Biochemist: We have a nanobody designed against an acyl carrier protein from Nocardiopsaceae.

The target sequence is MSADDTNYQALVGGIVADALETRSVAPEDAFADLQVNSVLLLRIVAAIEDRLGTSIDIVDVLQAQTVGDLADLARSYALREEEESRG

The starting design is QVQLVESGGRLVQTGGSLRLSCAASGDTSSIESMGWFRQAPGKEREFVAAIEWSDGSTYYADSVAGRFTISRDNAKNTVALQMNSLKPEDTAIYYCAAFVRDSSGKLYPYWGQGTQVTVSS

Here is the predicted structure of the unmutated complex.
Amino acid sequence: MSADDTNYQALVGGIVADALETRSVAPEDAFADLQVNSVLLLRIVAAIEDRLGTSIDIVDVLQAQTVGDLADLARSYALREEEESRG
Amino acid sequence: QVQLVESGGRLVQTGGSLRLSCAASGDTSSIESMGWFRQAPGKEREFVAAIEWSDGSTYYADSVAGRFTISRDNAKNTVALQMNSLKPEDTAIYYCAAFVRDSSGKLYPYWGQGTQVTVSS
């Protein structure tokens, strides 16, 4: 059984919660409701990039409205990097 | 609608300094933050620095921290990027960005046309 699915919701949720200095966030939580301003969002993305060893295009990040959207985006970028390295 | 105009990009030597400027015009009252991104050939656009408009807080990419300083002009909707100790790796097109939040809380980017910075050995 492949263990290729990192729990991206937990990983991204943890990074967001740490940035907000709160205990946890849910995938359906919107960044606007969490009071994540644009500079804080950039910090969150940098932390995700560091954990995944990849670069995430900011244009795609700005289309993510919830924590879950960002986790899905992170998954997409991480899988793309894994595919390229297997080549 | 926000329009951004960058200036200041040019050829400089390794170890040199350069100051980029970006002026915002149009519906600037809703700008939440402004910043700089860069794109080198064959790479994705990457974050460089940002400044929060309301409180002046800043954030820098690790690759430029300590060498670059973002600032704003209090009298104008202008941000600047002071780049010191430049390296060939800093060669890129530098884009000014403004982030505007609409009434629903959605964040929209506005981009300038870019200004070329080339750092030679």

How does it sit?

Structural biologist: Every structure and outcome here is computed, and none is measured. Numbering runs sequentially along each chain, with no antibody scheme. In the binder's CDR1, Glu32 and Ser33 hydrogen-bond to target Ser38, at the start of a helix. In CDR2, Glu52 lies against target Asn37 and Val39, and Tyr59 against target Leu42, Arg43 and Ala46. In CDR3, Phe99, Leu107 and Pro109 gather around target Leu62. The framework joins in too, with Phe37 and Trp111 on target Ile58 and Phe47 on target Leu42.

Biochemist: Let's compare each step with the parent sequence, meaning the best design so far. Is P109R an upgrade for binding?

Structural biologist: No, it's predicted to be a large downgrade. Binder Pro109 rests on target Leu62, and with arginine there is no reliable docked arrangement. A long, charged side chain probably suits that nonpolar patch poorly.

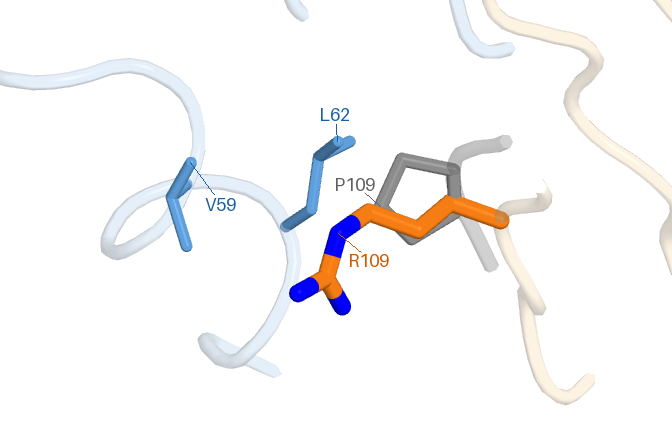
P109R near target Val59 and Leu62, with the old side chain in gray, the new one in orange and target residues in blue. Only one of the repeated predictions is pictured each time, with dashes for its possible hydrogen bonds; the discussion ignores those that don't recur across predictions.

Biochemist: Would S33R hurt how the binder sticks?

Structural biologist: Yes, it's predicted to hurt badly. Binder Ser33 hydrogen-bonds to target Ser38, whereas the arginine variant can't be placed with confidence. Arginine may simply be too big for the space.

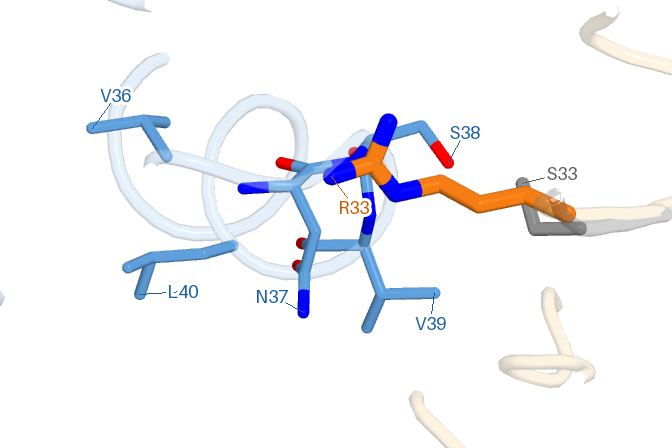
S33R laid onto the parent's pose, with target Val36, Asn37, Ser38, Val39 and Leu40.

Biochemist: Imagine a version differing only by S33N. How would its affinity compare?

Structural biologist: Its predicted affinity is far lower. The binding mode becomes uncertain, so I can't point to any replacement for the bond to target Ser38. Asparagine can hydrogen-bond too, which suggests that polarity alone isn't enough.

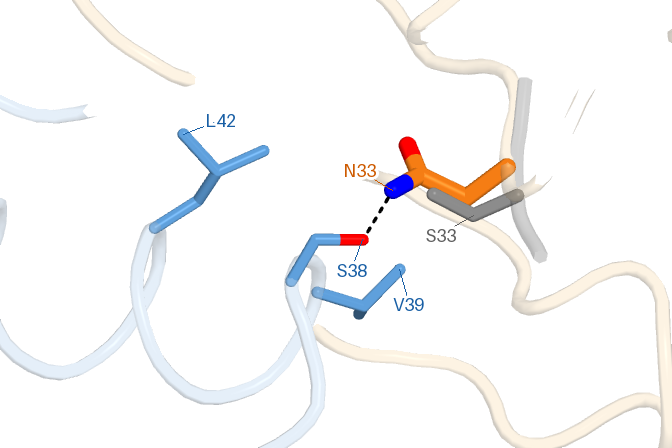
S33N beside target Ser38, Val39 and Leu42.

Biochemist: Does E52Y make the binder stickier?

Structural biologist: No, it's modelled as about equally sticky, so the parent sequence stays. The tyrosine lies against target Asn37 and Val39 just as the glutamate does, so that contact apparently doesn't need a charge.

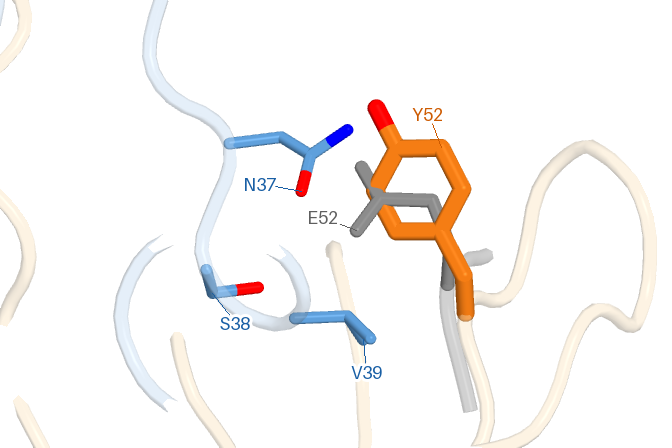
E52Y beside target Asn37, Ser38 and Val39.

Biochemist: Would S33Y disrupt binding?

Structural biologist: Yes, severe disruption is predicted. Tyrosine keeps a hydroxyl, but at the far end of a bulky ring, where it probably can't reproduce serine's bond to target Ser38. No convincing complex emerges.

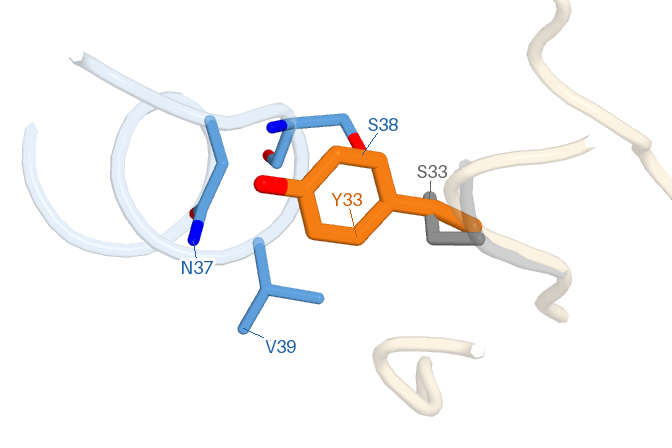
S33Y laid onto the parent's pose, with target Asn37, Ser38 and Val39.

Biochemist: Is E32A an upgrade over the parent sequence?

Structural biologist: No, it's a predicted downgrade. Binder Glu32 touches target Asn37 and hydrogen-bonds to both the backbone and side chain of Ser38, while alanine holds no lasting contact. Binder Phe99, Arg101 and Pro109 also lose contacts, so the acidic group may help seat CDR3 as well.

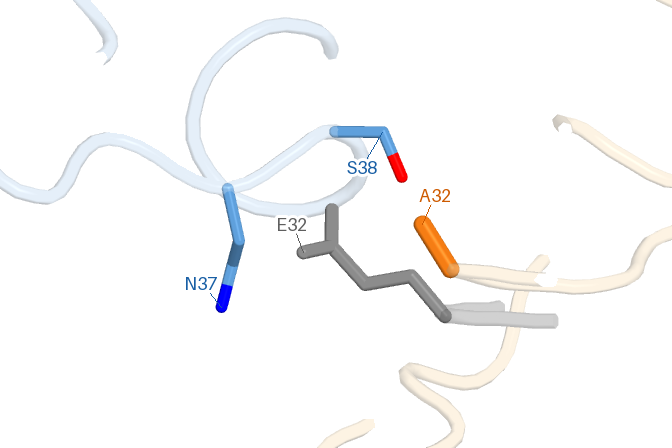
E32A beside target Asn37 and Ser38.

Biochemist: Would I51L hurt binding?

Structural biologist: No, no real effect is expected, and Ile51 stays. Either side chain at this CDR2 position only grazes target Val39, so there seems little to gain or lose.

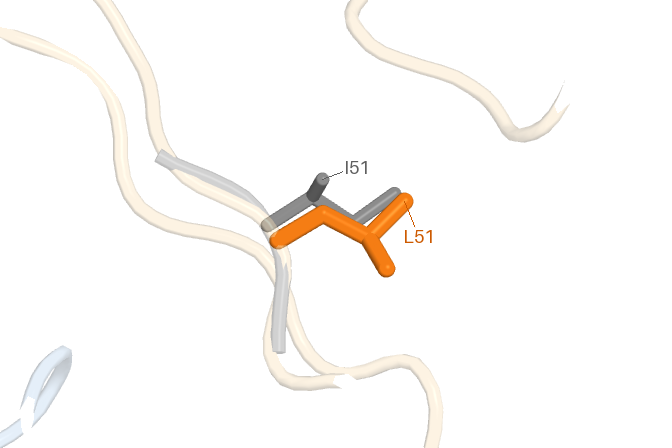
I51L, with no target residue close enough to be drawn.

Biochemist: Suppose the only mutation is Y59N. How does affinity compare?

Structural biologist: Predicted affinity is comparable, so Tyr59 stays. The ring covers target Leu42, Arg43 and Ala46, whereas asparagine touches Val39 and Arg43 and hydrogen-bonds to the latter. Elsewhere, binder Phe37 and Phe99 reach target Leu42, but binder Glu32 and Arg101 lose contacts. The gains and losses plausibly cancel.

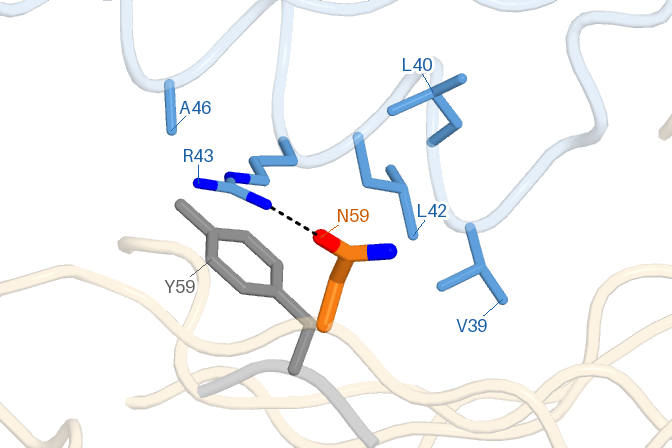
Y59N among target Val39, Leu40, Leu42, Arg43 and Ala46.

Biochemist: Does G105N make it stickier?

Structural biologist: No, it's about equally sticky in the prediction, and isn't kept. Gly105 in CDR3 only brushes target Ala32, while asparagine lies against that residue and hydrogen-bonds to its backbone. The new bond may only repay the cost of giving up bonds to water.

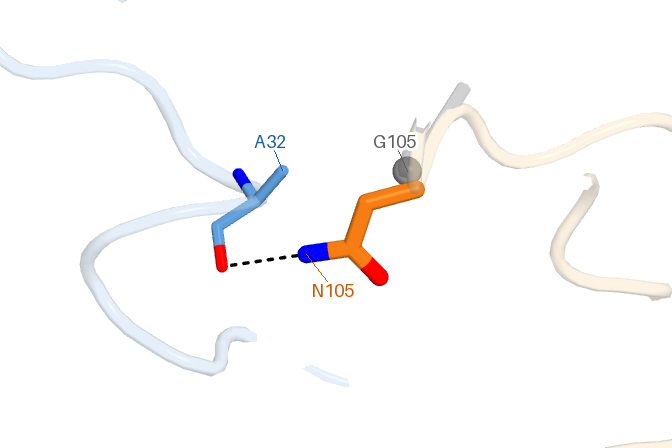
G105N beside target Ala32.

Biochemist: Would E32D disrupt binding?

Structural biologist: No, it's predicted to enhance binding, and it enters the parent sequence. Aspartate keeps glutamate's contact with target Asn37 and its hydrogen bonds to Ser38. Binder Phe99 gains target Ile58 and binder Trp111 gains target Val59, though binder Leu107 leaves target Leu62. The same acidic group on a shorter side chain may let the neighboring surfaces fit more closely.

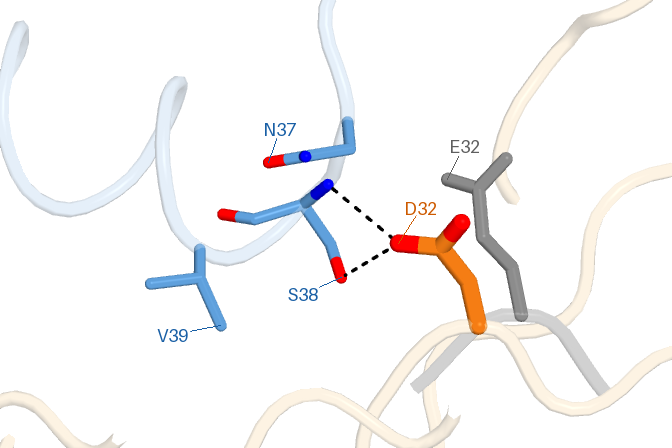
E32D beside target Asn37, Ser38 and Val39.

Biochemist: Is D32H an upgrade on that new parent?

Structural biologist: No, it's computed to be a steep downgrade. Binder Asp32 grips target Ser38, while the histidine variant has no dependable placement. A bulkier, mostly neutral ring is probably a poor substitute for a carboxylate at a helix start, where backbone NH groups tend to be exposed.

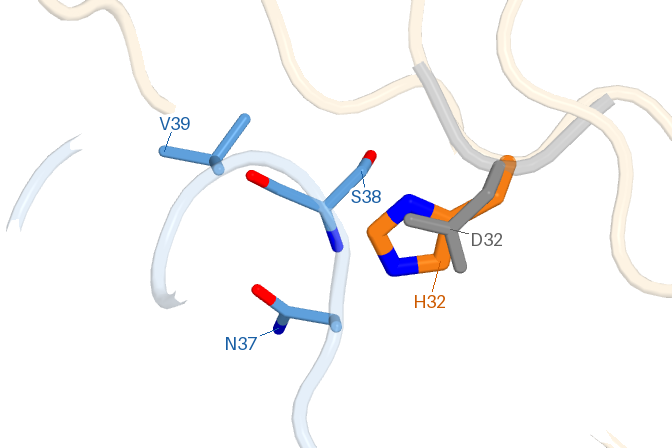
D32H laid onto the parent's pose, with target Asn37, Ser38 and Val39.

Biochemist: Would S33K hurt how it sticks?

Structural biologist: Yes, it's expected to hurt a great deal. Serine's bond to target Ser38 gives way to a complex too uncertain to interpret. Lysine, like arginine, is long and positive, and crowding is again plausible.

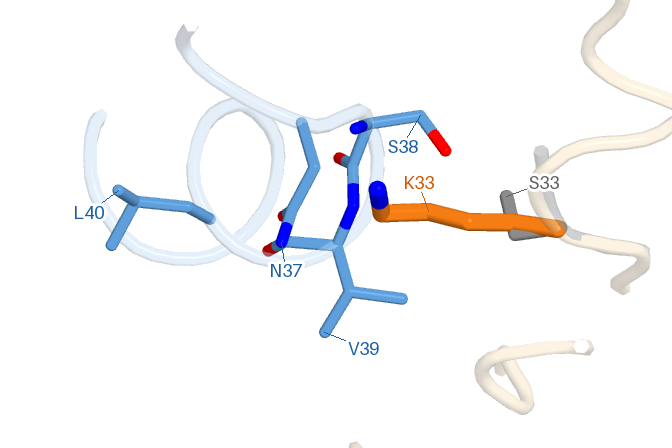
S33K laid onto the parent's pose, with target Asn37, Ser38, Val39 and Leu40.

Biochemist: Picture the parent sequence with just S33D. Where would its affinity stand?

Structural biologist: Far lower, by the prediction. There is no trustworthy pose in which to look for the bond to target Ser38. Negative, positive and neutral replacements all fare badly, which points to size and geometry more than charge.

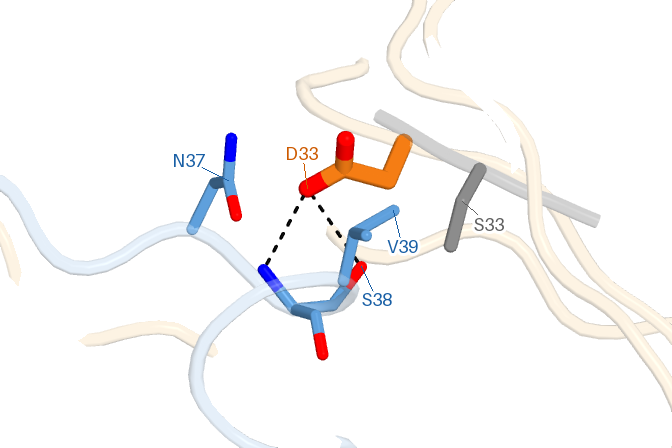
S33D beside target Asn37, Ser38 and Val39.

Biochemist: Does P109L make the binder stickier?

Structural biologist: Yes, it's predicted to be stickier, and is carried forward with E32D. Proline reaches only target Leu62, while leucine spans Ile58 and Leu62. Binder Phe99 also picks up target Leu42. The likely benefit is fuller coverage of this hydrophobic patch, without the charge that arginine brings.

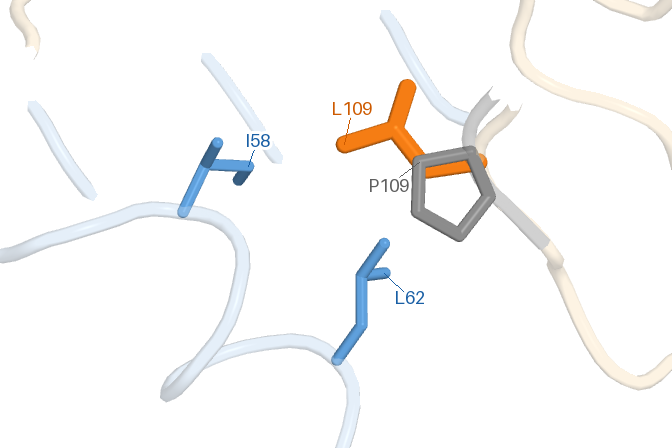
P109L beside target Ile58 and Leu62.

Biochemist: Would F99W disrupt binding?

Structural biologist: Yes, modelled binding is heavily disrupted. Binder Phe99 nestles among target Ser38, Leu42, Ile58 and Leu62, but tryptophan keeps only Ser38 and Leu42. Binder Leu109 and Trp111 also come off target Ile58, although binder Glu52 gains target Asn37. The larger ring seems to prop the hydrophobic surfaces apart.

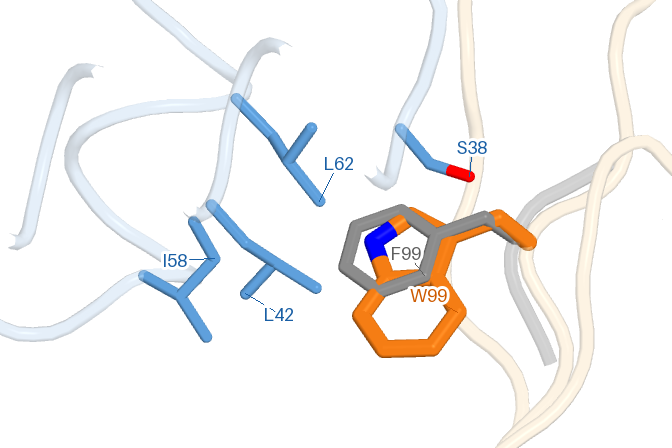
F99W among target Ser38, Leu42, Ile58 and Leu62.

Biochemist: Is R101L an upgrade?

Structural biologist: Yes, it's a predicted upgrade, and joins the parent sequence. Arg101 in CDR3 hydrogen-bonds to the backbone of target Val36, whereas leucine makes no persistent contact with the target. Binder Tyr59 gains target Val39, but the contacts don't really explain the improvement.

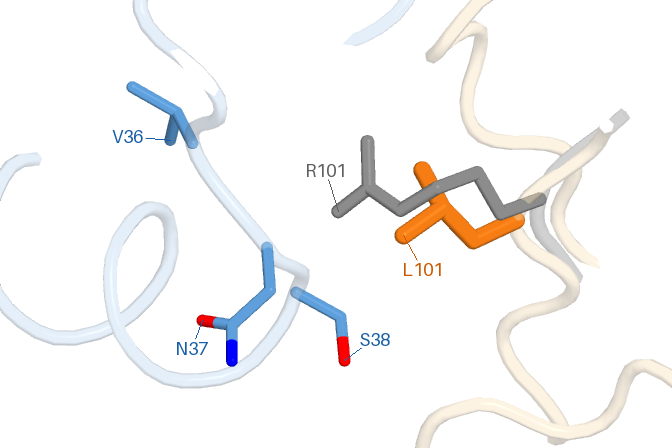
R101L near target Val36, Asn37 and Ser38.

Biochemist: Would L109I hurt binding?

Structural biologist: No, the prediction shows no real effect, so Leu109 stays. Isoleucine keeps target Leu62 and gives up Ile58, while binder Leu107 gains target Asn37. Either aliphatic side chain seems acceptable, so touching target Ile58 may not be the whole reason leucine helps.

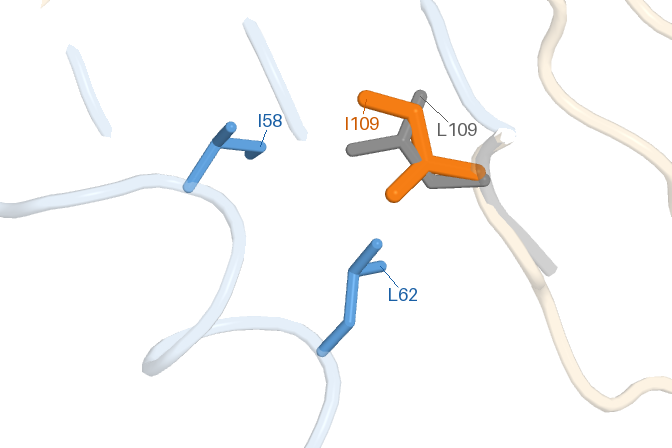
L109I beside target Ile58 and Leu62.

Biochemist: Imagine changing only S33V. How would affinity compare?

Structural biologist: It's predicted to be much lower. Valine presses against target Ser38 and Val39 in place of serine's hydrogen bond, and the binder shifts. Its Asp32 loses the bond to the backbone of target Ser38, and its Phe37 moves from target Ile58 to Leu42. Even a small branched side chain appears to upset the fit.

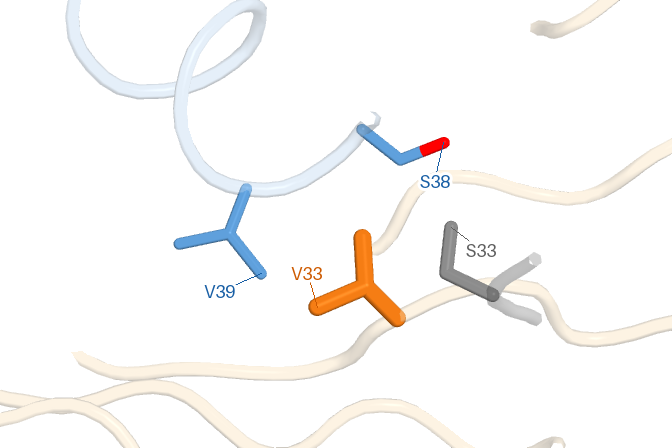
S33V beside target Ser38 and Val39.

Biochemist: Which design comes out best overall?

Structural biologist: The one carrying E32D, R101L and P109L. It's predicted to bind far better than the starting design, with a confidently modelled interface.

Its sequence is QVQLVESGGRLVQTGGSLRLSCAASGDTSSIDSMGWFRQAPGKEREFVAAIEWSDGSTYYADSVAGRFTISRDNAKNTVALQMNSLKPEDTAIYYCAAFVLDSSGKLYLYWGQGTQVTVSS

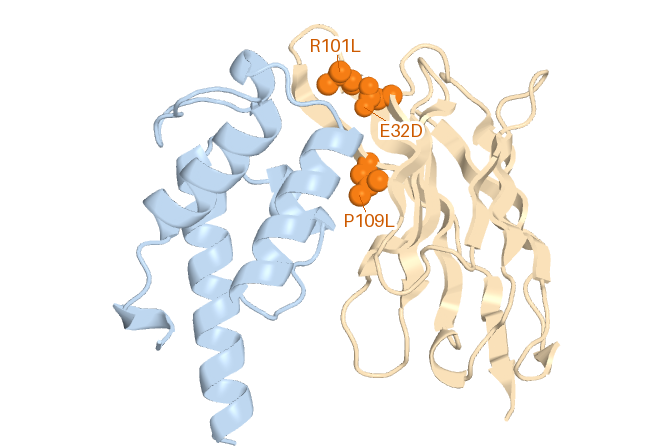
The whole final complex, with the target in pale blue, the binder in pale orange and the side chains that differ from the start as orange spheres.

Biochemist: So what does this target want from a binder?

Structural biologist: The predictions favor a compact polar anchor beside a close-fitting hydrophobic patch. The anchor holds target Ser38. It calls for an acidic side chain at binder position 32, with aspartate ahead of glutamate, and for serine at 33, where every replacement tried is larger and fares far worse.

The patch is target Leu42, Ile58, Val59 and Leu62. Here the predictions favor phenylalanine at binder position 99 and leucine or isoleucine at 109, alongside framework Phe37, Phe47 and Trp111, whose roles rest on contacts alone. Leucine is also preferred to arginine at binder position 101, for unclear reasons, while the mutations tried at 51, 52, 59 and 105 make little difference.

On the binder, the predictions argue against losing the carboxylate at 32, adding bulk at 33 or 99, and putting arginine at 109. Nor do they reward every new hydrogen bond: keeping the bonds to target Ser38 and the nonpolar fit beside them appears to matter more.